Q: What chemical problem does this site pose?

A: The target is a PAS domain-containing protein from Croceicoccus. The site mixes nonpolar side chains with charged ones and exposed backbone, so a binder must cover greasy surface without leaving polar groups unpaired. All structures and outcomes here are computed, not measured.

Q: The target sequence is: MSIKQELHPLPPSLAAFMDKSTVAFTVADALLPDFPLVHANPSFTKLTEFSKEAVVGHNCRFLQPEGGGGPVRAQIRKFLDTDAVKDGRFVIPNVTASGRPFLNLLYMSKIERAGKCIYILGSQFDISSRDKEAAERYDEALTKDLSGMRVATGETGHVLTGTFSALASSAAIIARAKLEE

The starting minibinder, 75 residues long, is: FSKEFLQEWAKQTVILQISEYVLKNPDFDDKSEEEFYKMFLEENKDPKEYGFDKKEDFEKQVKETVKKVFELAKQ

Predicted starting complex, target first:
């Protein structure tokens, strides 16, 4: 179920790339004031149990418990409002559609066209699972997918501005540090 | 959320931030665990930004996390 035509539609080639991925991805419209989602891929719907149709047109706050978020929401808002910061990572407490709590390792990168932020790419991983092999697979898959998305965004004059190498290493280190506790 | 879940969230947040701090520091190999611990605390004085209510609990978690990250990064 699509939202009214006020959303800036994602280029079809980029959406198709994301839809093939095992990595959970979302894209938000950065030109609208509340950053509504324009796309969510199948891996996201599997992780969160919300359908694409249920989430398109809404800000991602539906993943958060009643009463709003903690200090991490302010950090995300600062990232979104600070043009010079091109990517960020956060751990966010989230709740699936069935009410299951999980810790979401969220990566966000700005997608720009002509130097202006048009979309926010989001990637999500359930870091609470304590599965080292899953975390390593996520690191590898995300690194590969960001490379491919950089090509796909370039085909429509968009630039994926986030960096990769730090992202991949951090997720693996986090998973290893958690499992050895 | 339960208290246990929020405590886990606070721990994961410290782990994330220390991991990123280490990976972005060009002179990581030249510093001891203790130097890095002190540098991190000097730059991060508000425990509530990490989901901690008590400074002592935050400092303990930072110290444990720096130790683990150094062990893992040197493998």

What happens when binder Phe5, in the first helix, goes to Tyr?

A: Computed binding goes down. Either ring lies against target Pro93, Pro101, Phe102 and Leu103, and tyrosine adds a hydrogen bond to the Phe102 backbone. That bond may not repay the cost of taking a hydroxyl out of water. The start remains the incumbent, the best design so far and the basis for the next round.

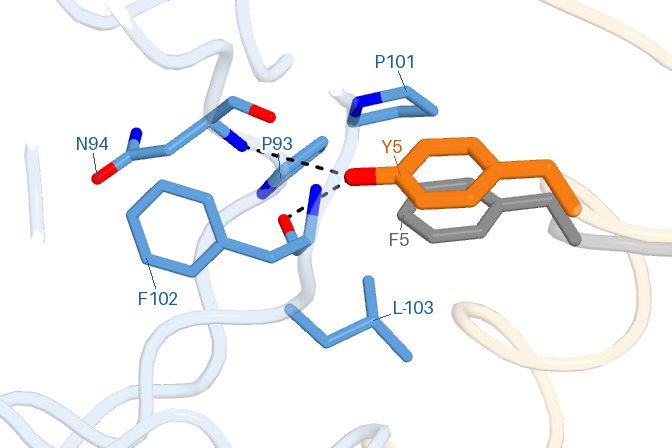
Phe5 to Tyr, with the old side chain gray, the new one orange, and target residues including Pro93 and Phe102 blue. Dashes in these pictures mark polar contacts in a single prediction; only those that persist from model to model count as bonds in the text.

Q: What about Ile15 to Met, further along that helix?

A: Predicted binding is about the same, so Ile15 stays. Methionine keeps target Ile174 and reaches Ala177, while binder Glu20 loses its packing against target Arg89.

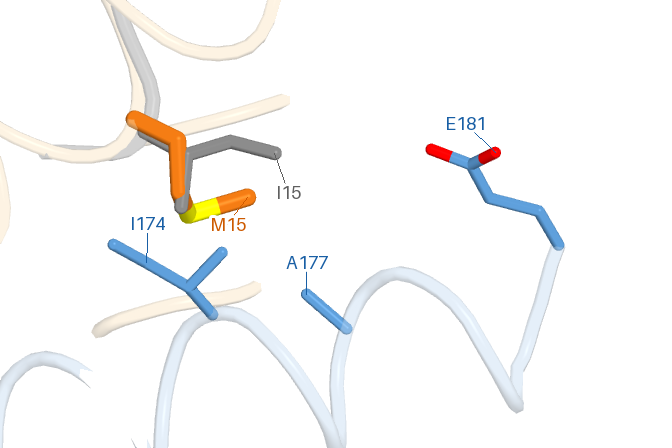
Ile15 to Met, with target Ile174, Ala177 and Glu181.

Q: And Phe5 to Gln together with Trp9 to Met?

A: The pair is predicted to destabilize the complex and is dropped. In the incumbent, Trp9 touches target Pro71, Val72, Val91, Pro93 and Leu103 and hydrogen-bonds to the Val91 backbone. The variant cannot be placed reliably, so lost aromatic coverage is only a plausible explanation.

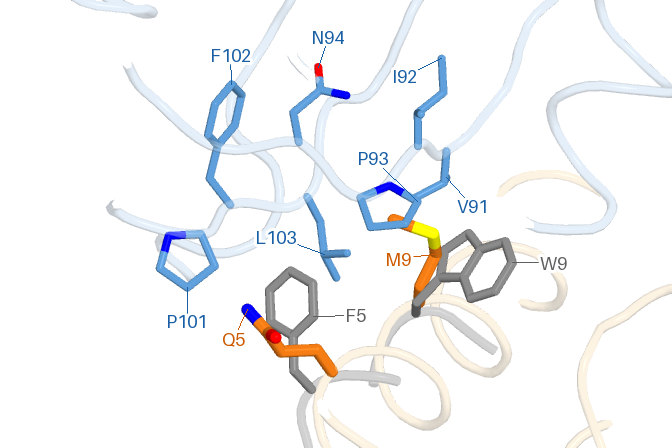
Phe5 to Gln and Trp9 to Met, laid onto the earlier design's pose, with target Val91, Pro93 and Leu103.

Q: How do Glu8 to Gln and Glu20 to Asp fare, both in the first helix?

A: Computed binding holds level, and neither is kept. Gln8 still meets target Leu103 but gives up salt bridges to Arg130 and Lys178. The shorter Asp20 retains the bridge to target Arg89 without the packing. The lost bridges may be worth little, or the edits may offset each other.

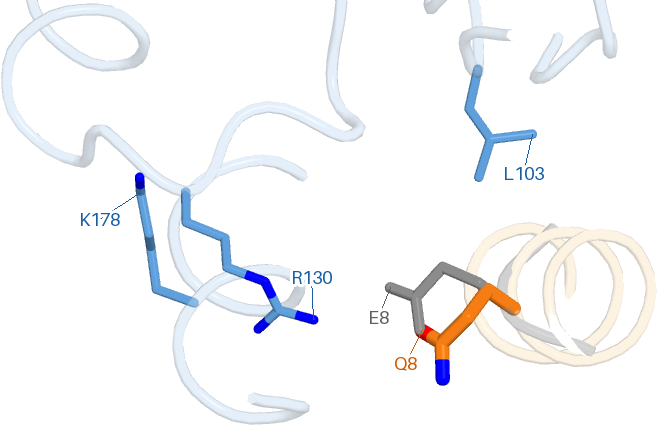
Glu8 to Gln, with target Leu103, Arg130 and Lys178.

Q: What of Ser19 to Arg with Lys48 to His?

A: Predicted binding hardly moves, and the incumbent stands. Where serine grazes target Ile173, arginine rests against it and hydrogen-bonds to Ser169. Binder loop position 48 only brushes target Pro71 either way. The added contacts bring no evident benefit.

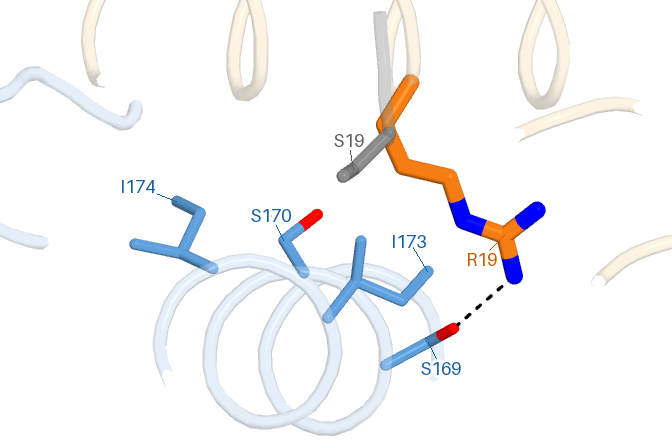
Ser19 to Arg, with target Ser169 and Ile173.

Q: Suppose a round combines Glu8 to Tyr, Ile15 to Met and Glu49 to Arg?

A: Predicted binding is weaker, so all are discarded. The variant's placement is too uncertain to read contacts from. In the incumbent, Glu8 pairs with positive target residues, and the backbone of loop residue Glu49 hydrogen-bonds to target Gln75. Met15 alone is neutral, which points toward the other edits or the combination.

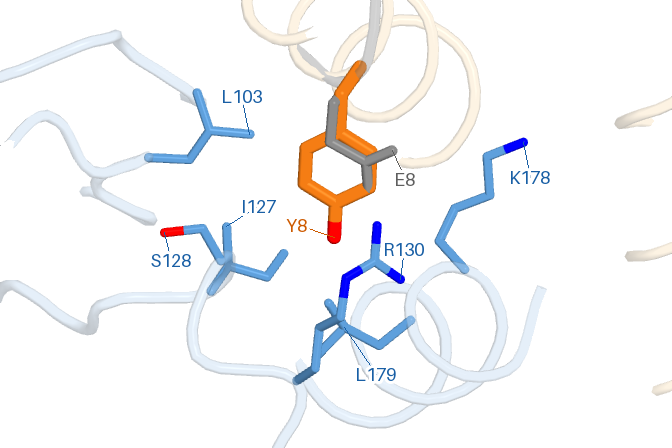
Glu8 to Tyr, with target Leu103, Arg130 and Lys178.

Q: And Leu23 to Phe with Lys68 to Glu?

A: Computed binding is essentially unchanged, and neither carries forward. Position 23 loses its contact with target Ile173, and position 68, in the third helix, loses faint contacts with target Ala177, Glu180 and Glu181. These seem dispensable here.

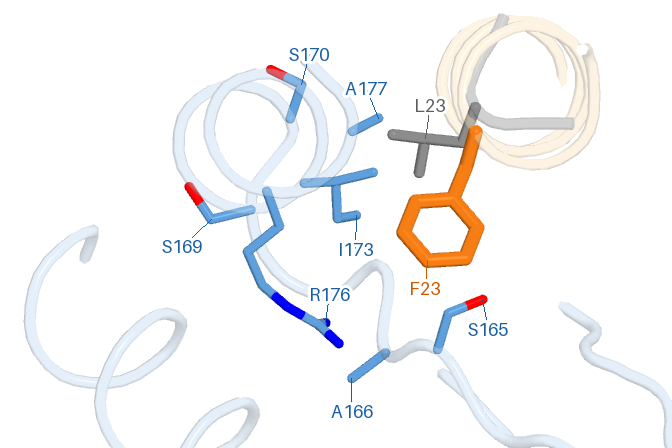
Leu23 to Phe, with target Ser169, Ser170 and Ile173.

Q: What does Lys68 to His do alone?

A: It leaves predicted binding much as it is, so Lys68 stays. Histidine merely skims target Ala177 and Glu180, as suits a position on the rim.

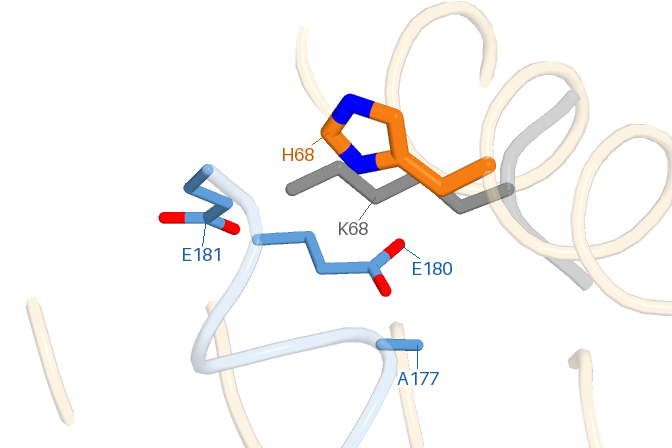
Lys68 to His, with target Ala177, Glu180 and Glu181.

Q: How about Gln12 to Ala, Leu23 to Ala and Glu49 to Asp?

A: Computed binding goes up, and this becomes the incumbent. Ala12 keeps target Val91 but leaves Lys178, Ala23 leaves Ile173, and Asp49 preserves the backbone bond to Gln75. Binder Ile15 gains target Ala177, while binder Glu20 loses its bridge and packing with Arg89. These contacts do not readily explain the gain. Small, helix-favoring alanines may let the helix settle differently, but this round credits no single edit.

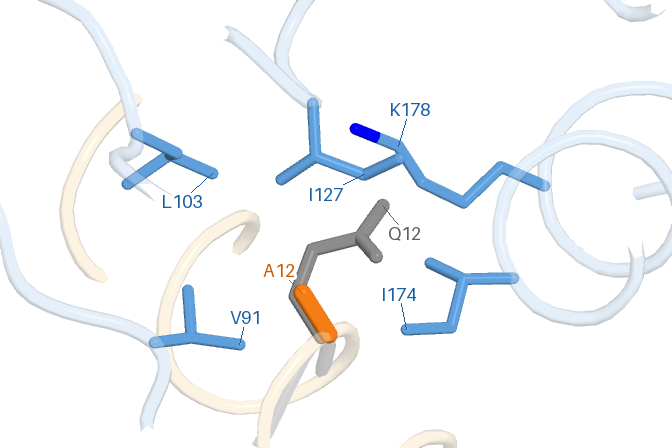
Gln12 to Ala, with target Val91 and Lys178.

Q: What follows from Phe1 to Met, in the binder's opening loop?

A: Predicted binding is much stronger, and Met1 joins the incumbent. It keeps target Pro65, Pro93 and Pro101 while releasing Asn94 and Val95. Elsewhere, binder Glu8 gains a bridge to target Arg130, Trp9 reaches target Gly69, and Asp49 trades its Gln75 bond for contact with target Pro71. A flexible nonpolar chain may fit among the prolines better than a rigid ring.

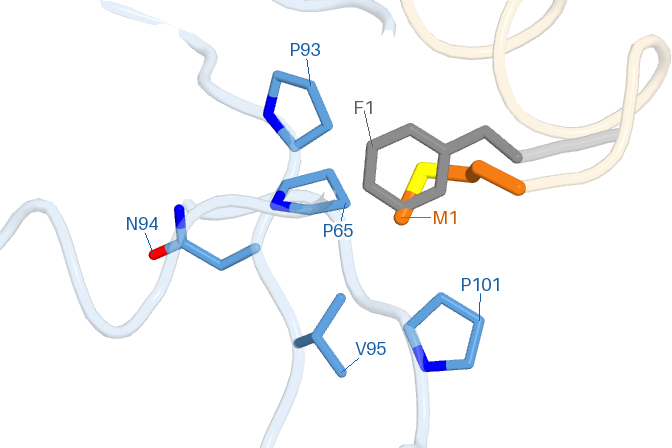
Phe1 to Met, with target Pro65, Pro93 and Pro101.

Q: And Phe5 to Pro, Leu16 to Tyr and Leu72 to Ile?

A: Computed binding falls sharply, and the set is dropped. Pro5 retains only target Pro101, and proline can also distort a helix. Tyr16 keeps target Arg89, Val91 and Leu105 but exchanges Phe90 for Ile173, while Ile72 still touches Leu179. Binder Trp9 gains target Ile92, and Ala12 loses Val91. Proline is the likeliest cause, though it is not tested alone.

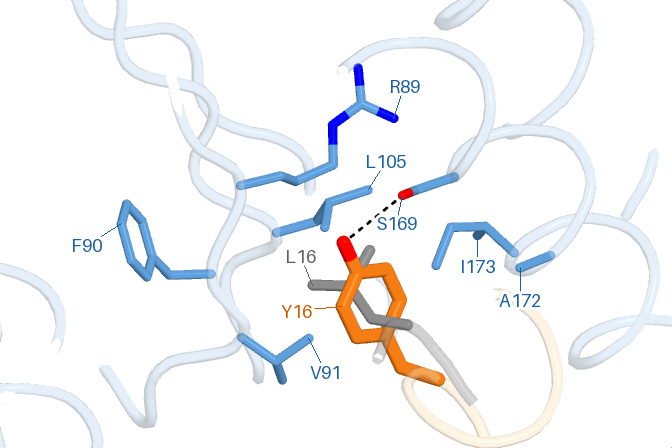
Leu16 to Tyr, with target Arg89, Phe90, Val91 and Leu105.

Q: What about Glu20 to Asp, this time with Ser32 to Thr?

A: The pair is predicted to stabilize the complex, and both enter the incumbent. Glu20 scarcely reaches target Arg89, whereas Asp20 forms a salt bridge with it, touches Leu167 and hydrogen-bonds to the Ala168 backbone. Binder Ala23 and Lys24 also meet Leu167, and Ala23 meets Ala168. Position 32, in the second helix, makes no lasting target contact, so Asp20 probably matters more. Its earlier neutral result comes with a different partner edit and different neighbors, including Leu23.

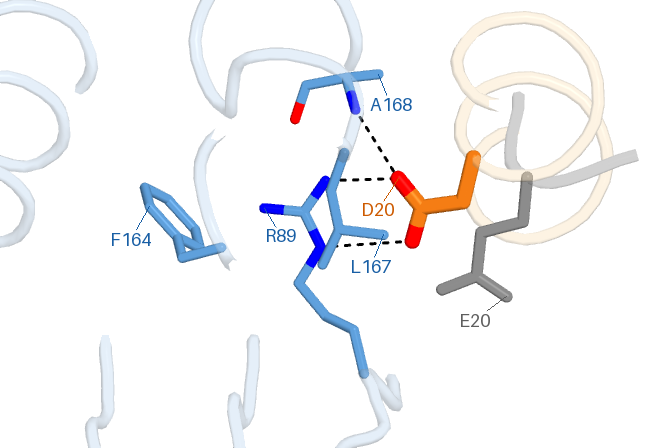
Glu20 to Asp, with target Arg89, Leu167 and Ala168.

Q: How do Met1 to Ala and Ser19 to Asp turn out?

A: Predicted binding weakens, and neither is kept. Ala1 holds target Pro65 but loses Pro93 and Pro101. Asp19 replaces a hydrogen bond to target Arg176 with a salt bridge and lies against that residue and Ala168. Meanwhile, binder Ala23 loses Ala168 and Lys24 loses Leu167. The lost packing may outweigh the new charge pair.

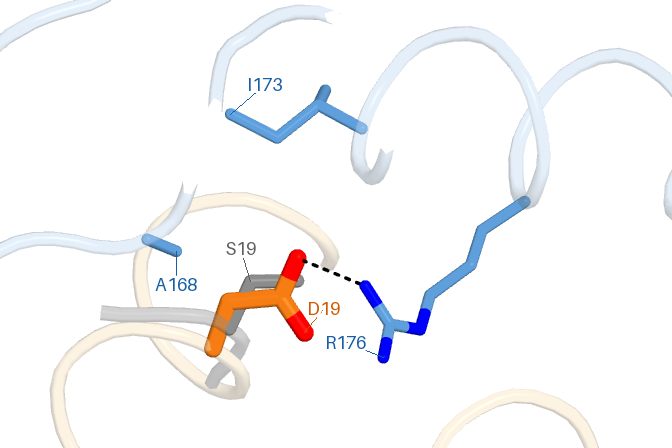
Ser19 to Asp, with target Ala168, Ile173 and Arg176.

Q: And Asp20 to Val?

A: Computed binding goes down, so Asp20 stays. Valine's side chain can form neither the bridge to target Arg89 nor the bond to Ala168, and binder positions 20, 23 and 24 all lose hold of the Leu167 loop. The carboxylate appears to secure this region.

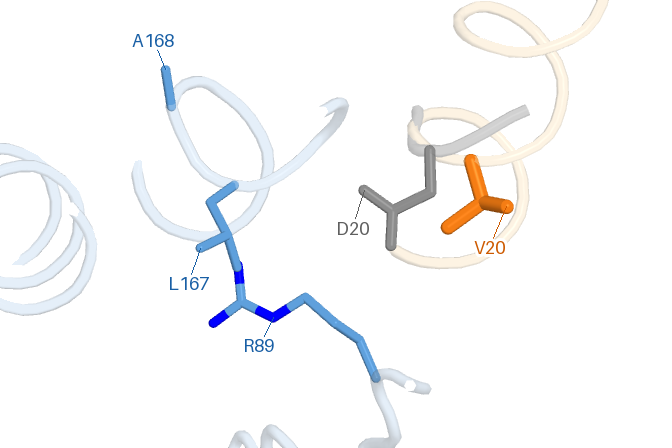
Asp20 to Val, with target Arg89, Leu167 and Ala168.

Q: What happens with Trp9 to Thr?

A: It is predicted to destabilize the complex greatly and is rejected. Threonine touches only target Leu103, giving up Gly69, Pro71, Val72, Val91, Pro93 and the backbone hydrogen bond. Even binder Ala23 and Lys24 lose their contacts, suggesting that the broad indole ring seats the whole helix.

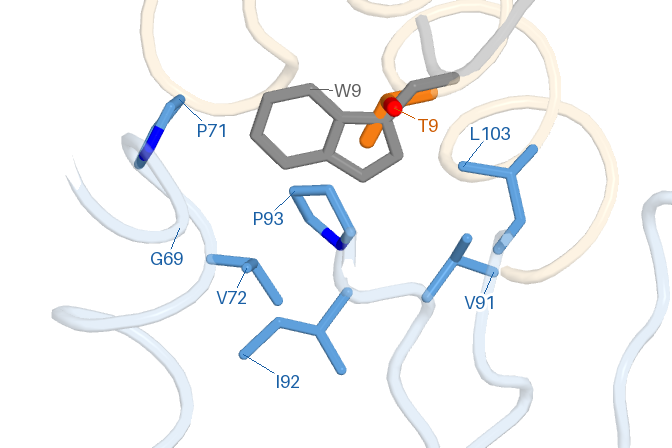
Trp9 to Thr, with target Pro71, Val91, Pro93 and Leu103.

Q: And Ala23 back to Leu?

A: Predicted binding is weaker, so Ala23 remains. Alanine nestles against target Leu167 and Ala168, whereas leucine only grazes Ala168. Binder Asp20 loses its contacts with both, and Ser19 loses its bond to target Arg176. The extra bulk probably crowds the loop away.

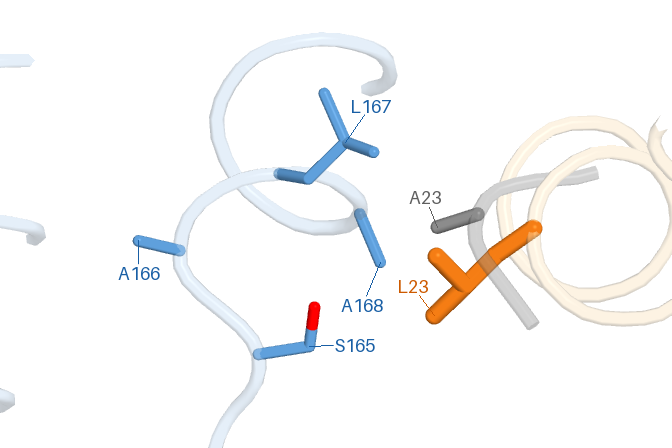
Ala23 to Leu, with target Leu167 and Ala168.

Q: Which design is best overall?

A: The incumbent carrying Met1, Ala12, Asp20, Ala23, Thr32 and Asp49. Its predicted binding is much stronger than the start's, and its interface is modelled with confidence.

Its sequence is: MSKEFLQEWAKATVILQISDYVAKNPDFDDKTEEEFYKMFLEENKDPKDYGFDKKEDFEKQVKETVKKVFELAKQ

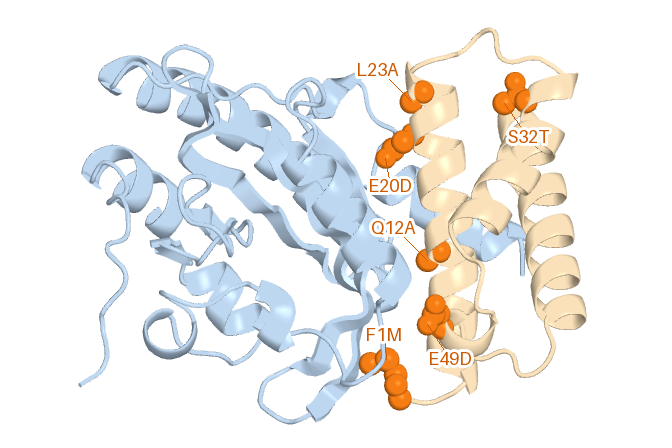
The whole final complex, with the target pale blue, the binder pale orange, and side chains that differ from the start as orange spheres.

Q: So what does this target want from a binder?

A: The predictions favor a nonpolar face over the target's strands and prolines: flexible Met at binder position 1, Phe at 5, and especially Trp at 9, which combines broad contact with a backbone hydrogen bond. Ala12, Ile15 and Leu16 continue that face, though their individual contributions are less certain. Further along, they favor a short acidic residue at 20 for target Arg89 and the Ala168 backbone, with small Ala at 23. They disfavor shrinking Trp9, adding a hydroxyl to Phe5, or putting Val at 20 or Leu at 23, and probably also proline at 5 or a truncated side chain at 1.